# Side-chain swaps in a minibinder against insect muscle fatty acid-binding protein

The binder covered a compact patch on muscle fatty acid-binding protein from Hexapoda, made up of one face of a helical segment and the loops beside it. It was an 86-residue minibinder that met this surface with its second and third helices. Every structure and binding outcome described here was computed, and none was measured.

Target sequence: MVKQFAGIKYKLSQSENFDDYMKALGVGLVTRKMGNAVSPVIELLEENGEYTLKSSSTFKNTVIKFKLGEEFDQETPDGRKVKSTITLENDNKLVEVQKGEKETTLVREFSKDEVKMTLTIDDIVCTRIYKVIE

Starting binder sequence: QLGEERRKRRRIVAAFKKLRRYFQERGEAEYAHVMLEFINALRNGNAESARQITIVLEAVKEELRDKGLLTQELQGLLAEAFAALQ

A model of the two together, with the target as the first chain:
């Protein structure tokens, strides 16, 4: 049950191919530099079957609220308007599919020590590792 | 001391307000918005925020140079902002 990781804060520690991922999304140079310069802190919360994903960083803070399997509207930090559906693939893994001009998949695999985030667009795979901060 | 920290932050914010106005007057809405985001980040920022802003501002300057948009006036405004961030 992914809610067992609720309330734990994780900070970005490693990032691979994020610039190429953002380029494929059409993100401009300055915005990509903003994204590459920060190390966001993420947190999952759960209450009565509703999940909250928080992300905080120097230039942008986001909060999304969702129920598993129920599509919702989202404006991404880079300004895209997408329809997102988040499902639980197993007890530790949230899979988000974002549908917009391009389809992207965001996989978040939680453990007590880290969150491994895998971002996919077309044939580009970006990996971002967030480590628990105590 | 708190007064000295507040005076430094005001100088940095003032420099970015000048840059924002410069870009607004010339129809450069995206660069003007980036300056606003820097101002907002500085409100609750620390030394790490200033470093990150410096990195991004360097990329802005490089992009402006590549586009042939670095006027003498803009170079002066950018130099003021970089100096204030130190």
């Amino acid at each position: 049950m992914v809610k067992q990781f609720a309330g734990i804060k994780y900070k970005l520690s490693q990032s691979e191919n994020f610039d190429d991922y953002m380029k494929a999304l059409g993100v401009g140079l300055v915005t990509r530099k903003m994204g590459n310069a920060v190390s966001p802190v993420i947190e999952l919360l759960e209450e009565n079957g509703e999940y909250t994903l928080k992300s905080s960083s120097t230039f942008k803070n986001t909060v999304i609220k969702f129920k598993l399997g129920e599509e919702f509207d989202q404006e991404t930090p880079d300004g895209r308007k997408v329809k997102s559906t988040i499902t639980l693939e197993n007890d530790n893994k949230l899979v988000e599919v974002q549908k917009g001009e391009k389809e992207t998949t965001l996989v978040r695999e939680f453990s007590k020590d880290e969150v491994k985030m895998t971002l996919t667009i077309d044939d580009i795979v970006c990996t971002r590792i967030y480590k628990v901060i105590e | 001391q708190l007064g000295e920290e507040r005076r430094k932050r005001r100088r940095i914010v003032a420099a970015f307000k000048k840059l924002r106005r410069y870009f607004q007057e010339r129809g450069e809405a995206e660069y003007a918005h980036v300056m606003l985001e820097f101002i907002n980040a500085l409100r609750n920022g620390n030394a790490e925020s200033a470093r990150q802003i410096t990195i991004v501002l360097e990329a802005v300057k490089e992009e402006l140079r590549d586009k042939g948009l670095l006027t003498q006036e803009l170079q002066g405004l950018l130099a003021e902002a970089f100096a204030a961030l130190q």

On the target, L29, V30, K33, M34 and A37 formed the helical part of the site, while V38, T58 and F59 lay in loops. From binder helix 2, V34 rested against target V30, F38 against target F59, and A41 against target T58 and F59. From binder helix 3, I53 met target F59, V56 met target M34 and F59, A59 met target K33, and V60 met target V30. Binder Q52 lay against target T58 and F59 and formed hydrogen bonds to T58 and to the backbone of target A37.

Each variant was made from, and compared with, the best design so far, called the baseline. Swaps always refer to binder positions.

## F38N+Q52W

Predicted affinity was far lower with F38N+Q52W, and the binder could not be placed reliably on the target. The pair removed the ring that had met target F59 and put a bulky indole in place of the glutamine hydrogen-bonded to target A37 and T58. Either swap, or both, could have been responsible.

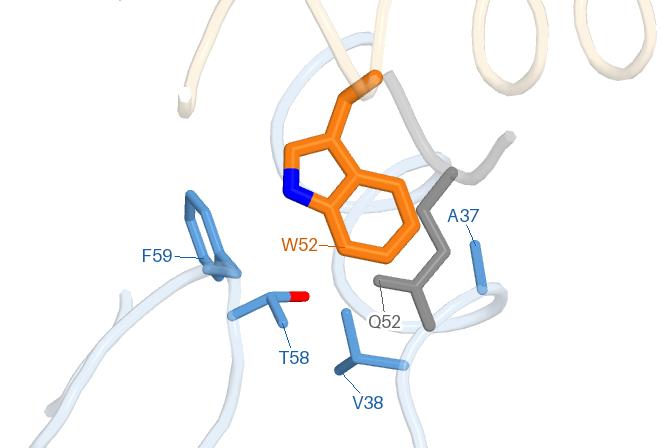
Q52W beside target A37, V38, T58 and F59, with the old side chain in gray, the new one in orange and target residues in blue. Each close-up shows one of several predicted models, with close polar atoms joined by dashes; the text counts only contacts that most of the models share.

## F38W

F38W gave a much lower predicted affinity. The phenylalanine in helix 2 had rested against target F59, whereas the variant had no dependable binding arrangement. Aromatic character alone was apparently insufficient, perhaps because the larger ring system did not fit the same space.

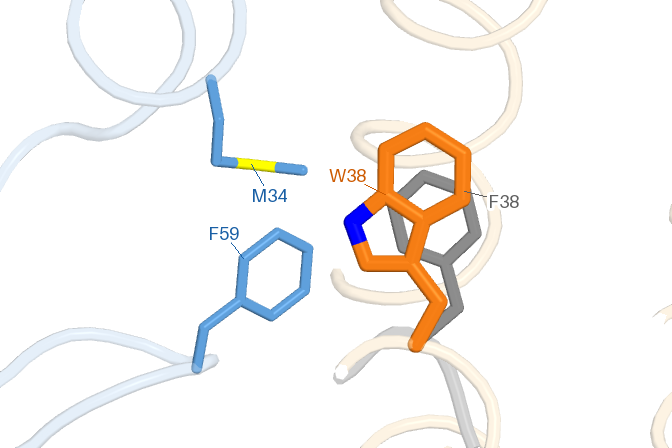
F38W with target M34 and F59.

## V56N

With V56N, predicted affinity fell steeply. The valine in helix 3 had contacted target M34 and F59, and without it the binder's placement became uncertain. Asparagine is similar in size, but its amide needs hydrogen-bond partners, which these nonpolar neighbours probably could not supply.

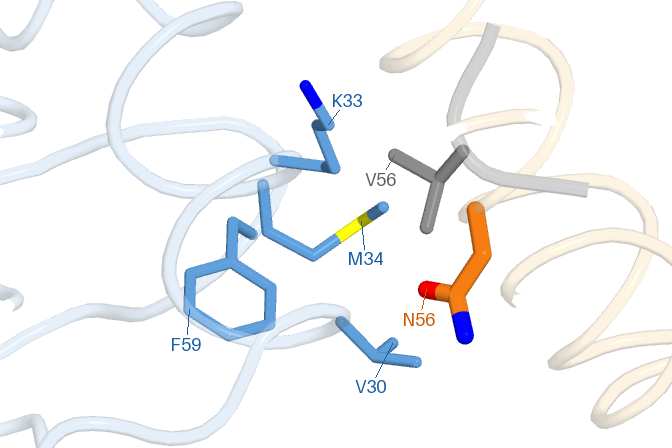
V56N with target V30, K33, M34 and F59.

## F38M+V56I

The F38M+V56I variant had lower predicted affinity. Isoleucine kept the valine's contacts with target M34 and F59, but methionine only grazed target F59, against which the phenylalanine had sat closely. The weakened ring contact was a plausible cause, although the effects of the two swaps could not be separated.

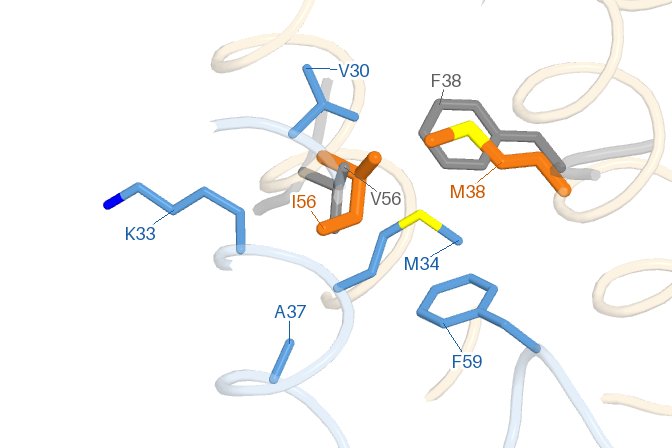
F38M+V56I with target V30, K33, M34, A37 and F59.

## V56L+E63K

V56L+E63K lowered predicted affinity greatly, and the binder adopted a different pose. Leucine reached target V30 in addition to M34 and F59. Binder position 63, previously at the fringe of target L29 and V30, now lay against target T58 and hydrogen-bonded to target N61 and the backbone of target S57. These bonds belonged to a rearranged interface, and neither swap could be singled out as its cause.

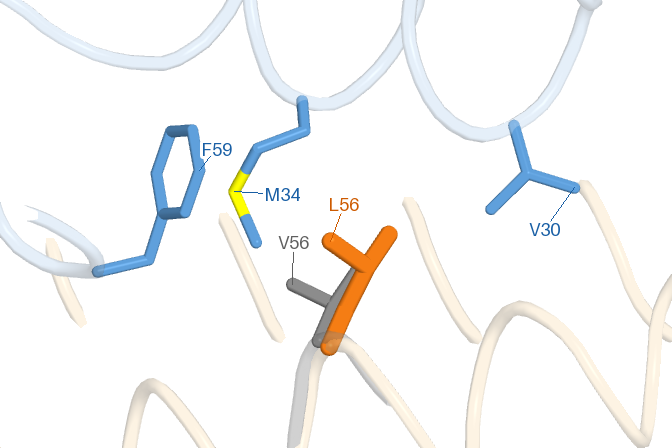
V56L with target V30, M34 and F59, the old binder laid onto the new pose.

## A29P+E63D

Predicted affinity was essentially unchanged by A29P+E63D, and the pair was not kept. Binder position 29 made no lasting target contact as either alanine or proline. Aspartate at 63 preserved the negative charge and settled against target V30, where glutamate had only brushed target L29 and V30.

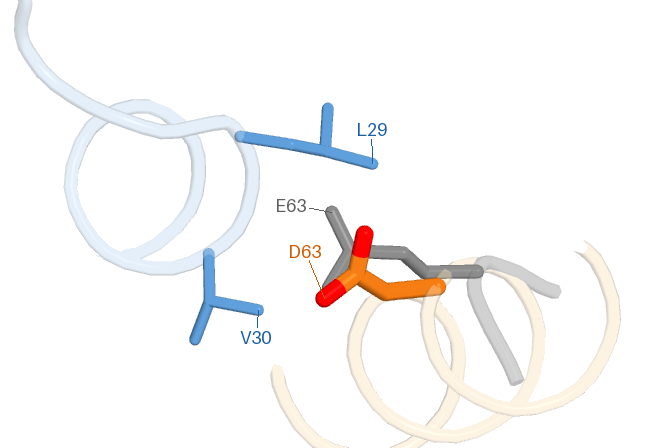
E63D with target L29 and V30.

## E63L

E63L led to lower predicted affinity. Leucine sat more closely against target L29 and V30 than glutamate had, and binder E30 gained contacts with target G28 and V30, including a hydrogen bond to the latter's backbone. However, binder Q52 lost its hydrogen bonds to target A37 and T58 and its contact with target F59. Closer contact at one end of the interface seemed to come at the expense of the other.

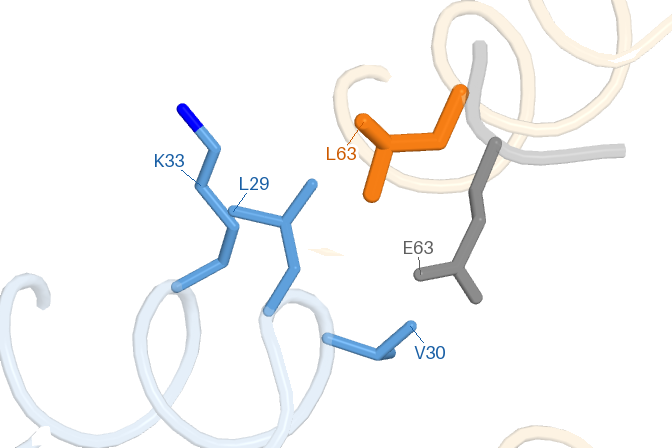
E63L with target L29, V30 and K33.

## E37W

For E37W, predicted affinity was far below the baseline. The glutamate in helix 2 had only skimmed target M34 and K60. Tryptophan lay against target M34, while binder Q52 lost contact with target F59. These modest changes did not explain so large a drop, though the indole may have been too bulky.

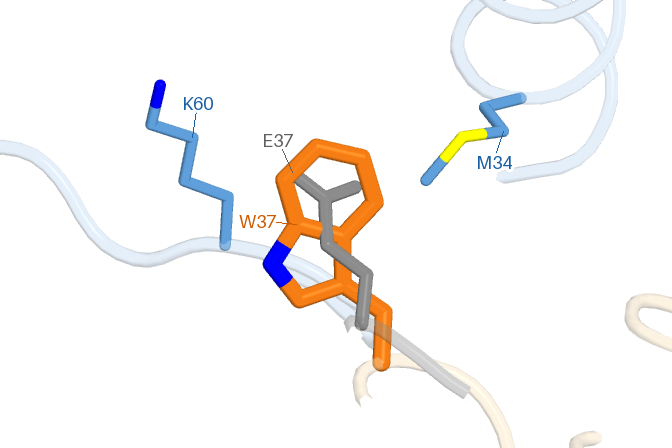
E37W with target M34 and K60.

## H33N+S49T

Predicted affinity was higher with H33N+S49T, which became the baseline. Binder position 33 had no persistent target contact before or after. At position 49 in helix 3, serine had scarcely reached target T58, whereas threonine rested against it. The added methyl group may have filled a small gap, although this variant alone could not apportion the gain.

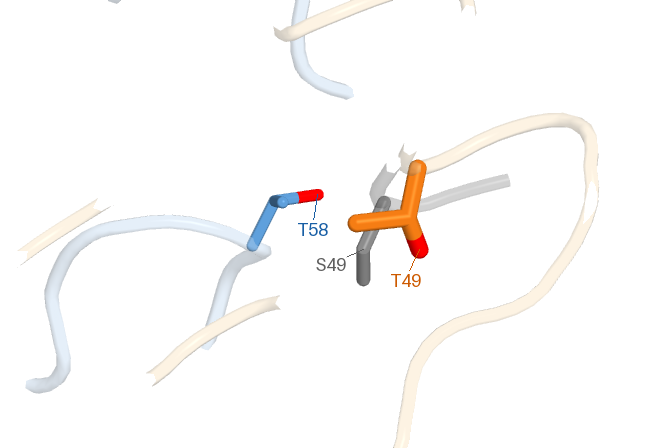
S49T with target T58.

## E37L

E37L raised predicted affinity and was carried forward with H33N+S49T. Glutamate had made only glancing contact with target M34, F59 and K60, while leucine settled against M34. A medium-sized aliphatic side chain probably suited that methionine better than a carboxylate or a large indole. Binder Q52 lost its contact with target F59 here too, so that loss alone was unlikely to explain the E37W result.

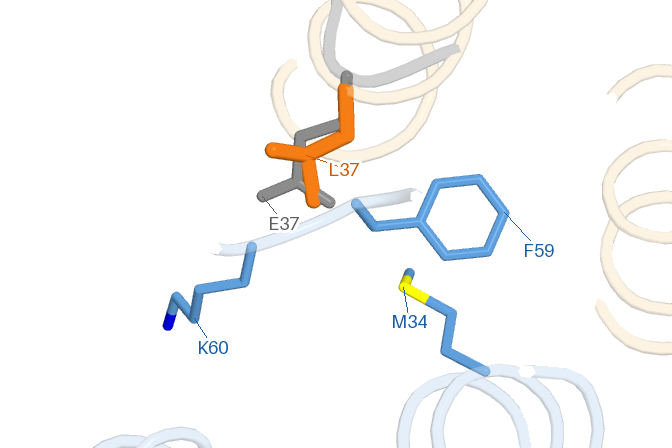
E37L with target M34, F59 and K60.

## N33H

Restoring histidine with N33H left predicted affinity about the same, and the baseline kept its asparagine. Neither residue engaged the target consistently. This indifference suggested that S49T had supplied the gain seen with H33N+S49T.

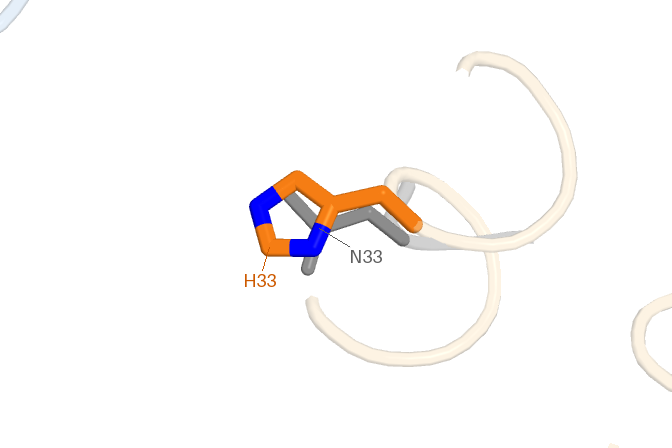
N33H, with no target residue close enough to be drawn.

## Q1N+N33H

Q1N+N33H made no appreciable difference to predicted affinity and was not retained. Binder position 1, in the N-terminal loop, and position 33, in helix 2, both lacked stable target contacts before and after the swaps.

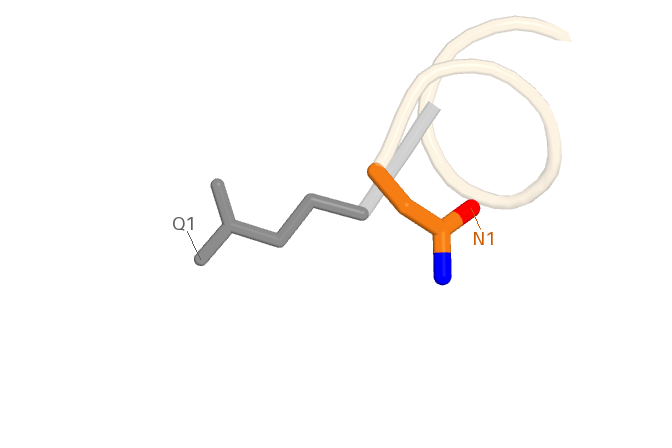
Q1N, with no target residue near enough to show.

## V56E

Predicted affinity dropped sharply with V56E, and no reliable bound arrangement emerged. The swap put a carboxylate where valine had met target M34 and F59. Removing water from a charged group is costly, so this result, like that of V56N, pointed to a need for a nonpolar side chain.

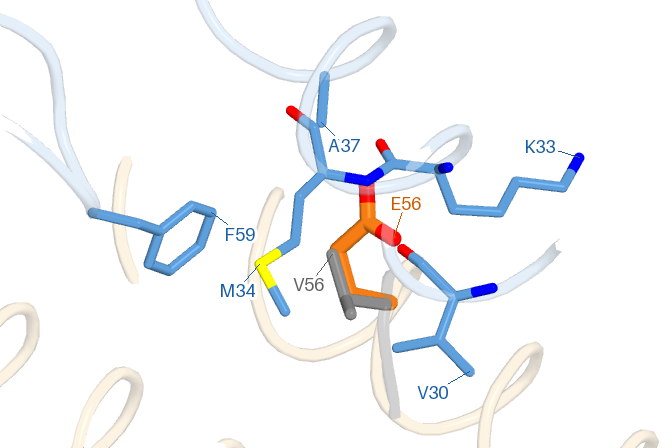
V56E with target V30, K33, M34, A37 and F59, the variant laid onto the earlier design's pose.

## A59W

The A59W variant had much lower predicted affinity. In the baseline, this helix 3 alanine lay against target L29 and K33, of which tryptophan kept only K33. Binder V34 lost target V30, binder A41 lost target T58, and binder Q52 lost its hydrogen bond to the target A37 backbone. Binder E30 gained contact with target G28 and hydrogen bonds to target T31, evidently without compensating. The large ring probably displaced the binder from a close fit that alanine allowed.

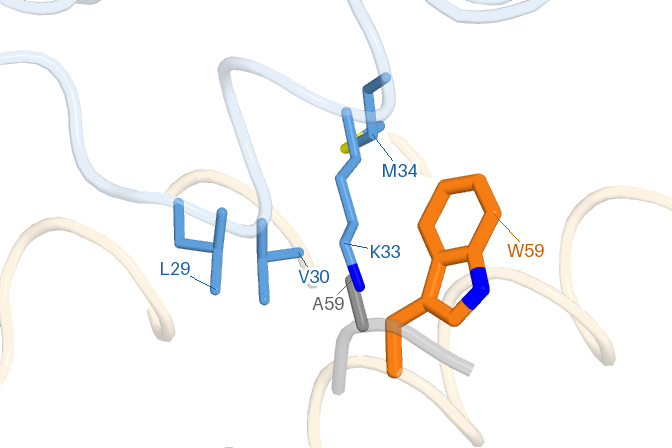
A59W with target L29, V30, K33 and M34.

## Q1N

With Q1N alone, predicted affinity stayed level, and the baseline was unchanged. Neither amide at the binder's N terminus held a contact with the target. Binder Q52 regained its contact with target F59, to no evident benefit.

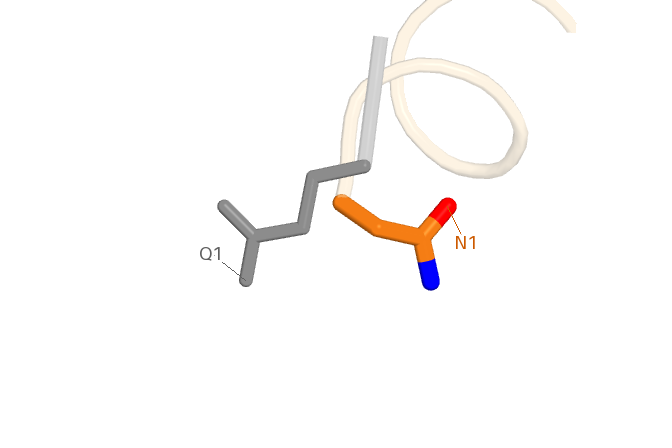
Q1N, with no target residue within drawing range.

## A41T+A59E

A41T+A59E resulted in far lower predicted affinity, and the binder's position could not be assigned with confidence. Binder A41 had fitted against target T58 and F59, and binder A59 against target L29 and K33. Both swaps added size and polarity at close contacts, so crowding at either was plausible. Any attraction between the new glutamate and target K33 was not enough to rescue the pair.

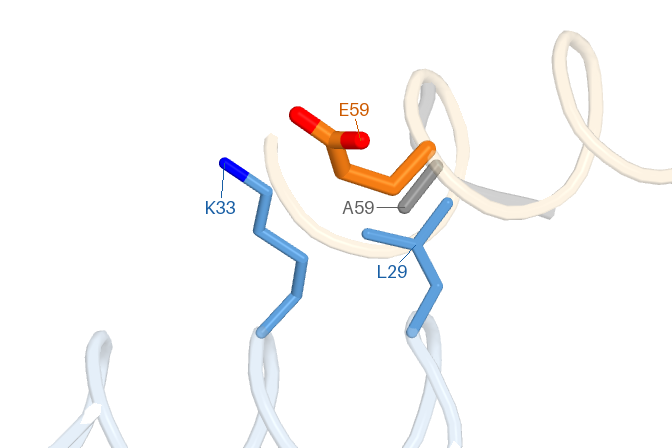
A59E with target L29 and K33, the variant laid onto the earlier design's pose.

## V56A

V56A reduced predicted affinity. Alanine only brushed target V30 and M34, whereas valine had sat firmly against target M34 and F59. New contacts formed from binder F38 to target M34, from binder Q52 to target F59, and from binder A59 to target V30, but they apparently did not make up for the missing methyl groups. Shrinking this side chain cost less than making it polar or charged.

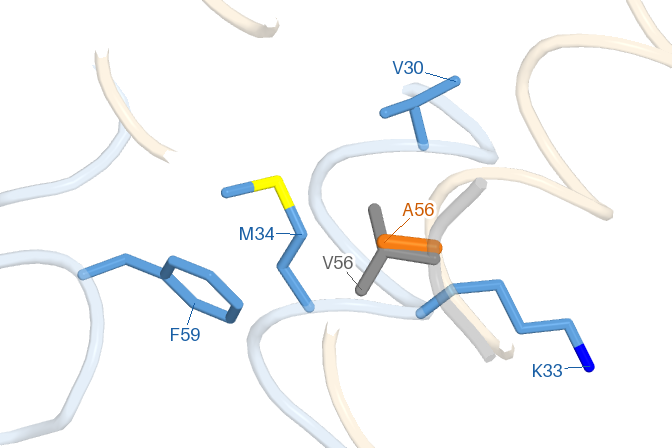
V56A with target V30, K33, M34 and F59.

## E63N

Predicted affinity was lower for E63N. Asparagine lay against target V30, replacing the glutamate's light contacts with target L29 and V30, and binder A59 lost its contact with target L29. The similarly sized aspartate had been tolerated alongside A29P, while every variant lacking an acid here fared worse. Negative charge may therefore have mattered, although the contacts revealed no charged partner.

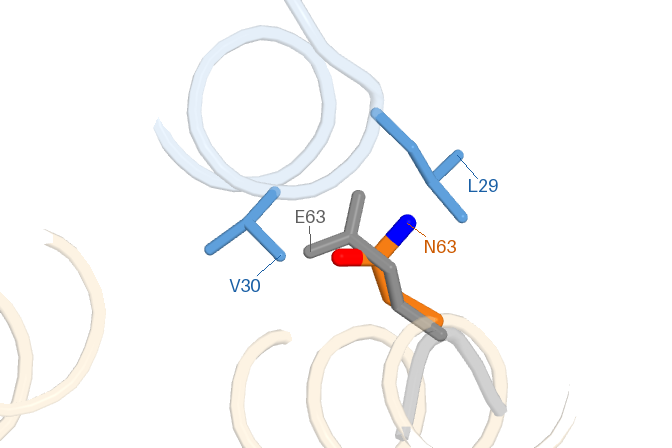
E63N with target L29 and V30.

## Q52K

Q52K came out lower in predicted affinity. Lysine kept the contacts with target A37 and T58, still hydrogen-bonded to T58 and also reached target F59, but the hydrogen bond to the target A37 backbone was gone. Glutamine's amide, which can both donate and accept hydrogen bonds, seemed better suited to linking the target's helix and loop.

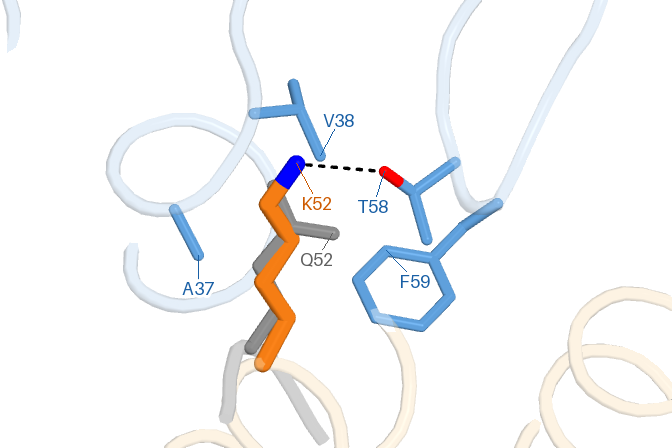
Q52K with target A37, V38, T58 and F59.

## H33N+E37L+S49T

The best design overall carried H33N+E37L+S49T. Its predicted affinity was far higher than that of the starting design, and its interface was modelled with confidence.

Final binder sequence: QLGEERRKRRRIVAAFKKLRRYFQERGEAEYANVMLLFINALRNGNAETARQITIVLEAVKEELRDKGLLTQELQGLLAEAFAALQ

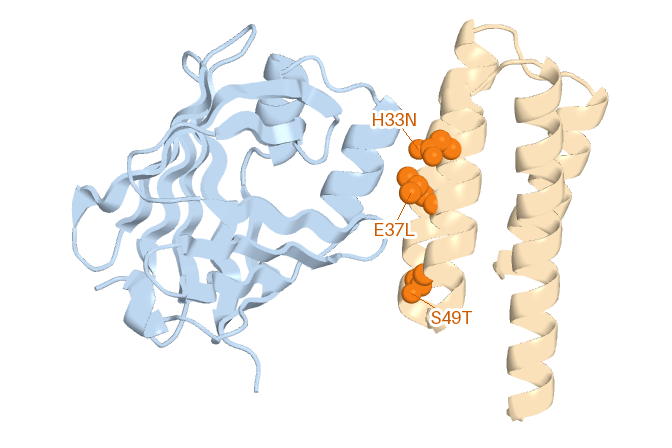
The whole final complex, with the target in pale blue, the binder in pale orange and the side chains that differ from the start as orange spheres.

## What the predictions favored

The predictions favored a closely fitted nonpolar surface over target V30, M34 and F59. At its centre, the binder did best with phenylalanine at 38 against target F59, valine at 56 against target M34 and F59, and leucine at 37 against target M34. Small alanines at binder positions 41 and 59 appeared to permit a close approach, although 41 was changed only in a pair. Binder V34, I53 and V60 completed this surface but were never varied.

Around it, the preferred binder residues were glutamine at 52, hydrogen-bonded to target T58 and the A37 backbone, threonine at 49 against target T58, and an acidic residue at 63. Binder positions 1, 29 and 33 were largely indifferent to the swaps tried.

The predictions disfavored tryptophan at binder positions 37, 38 and 59, a polar, charged or undersized residue at 56, lysine at 52, and loss of the acid at 63. Additional contacts did not by themselves raise predicted affinity, particularly when they came with a changed pose or the loss of a hydrogen bond from binder Q52.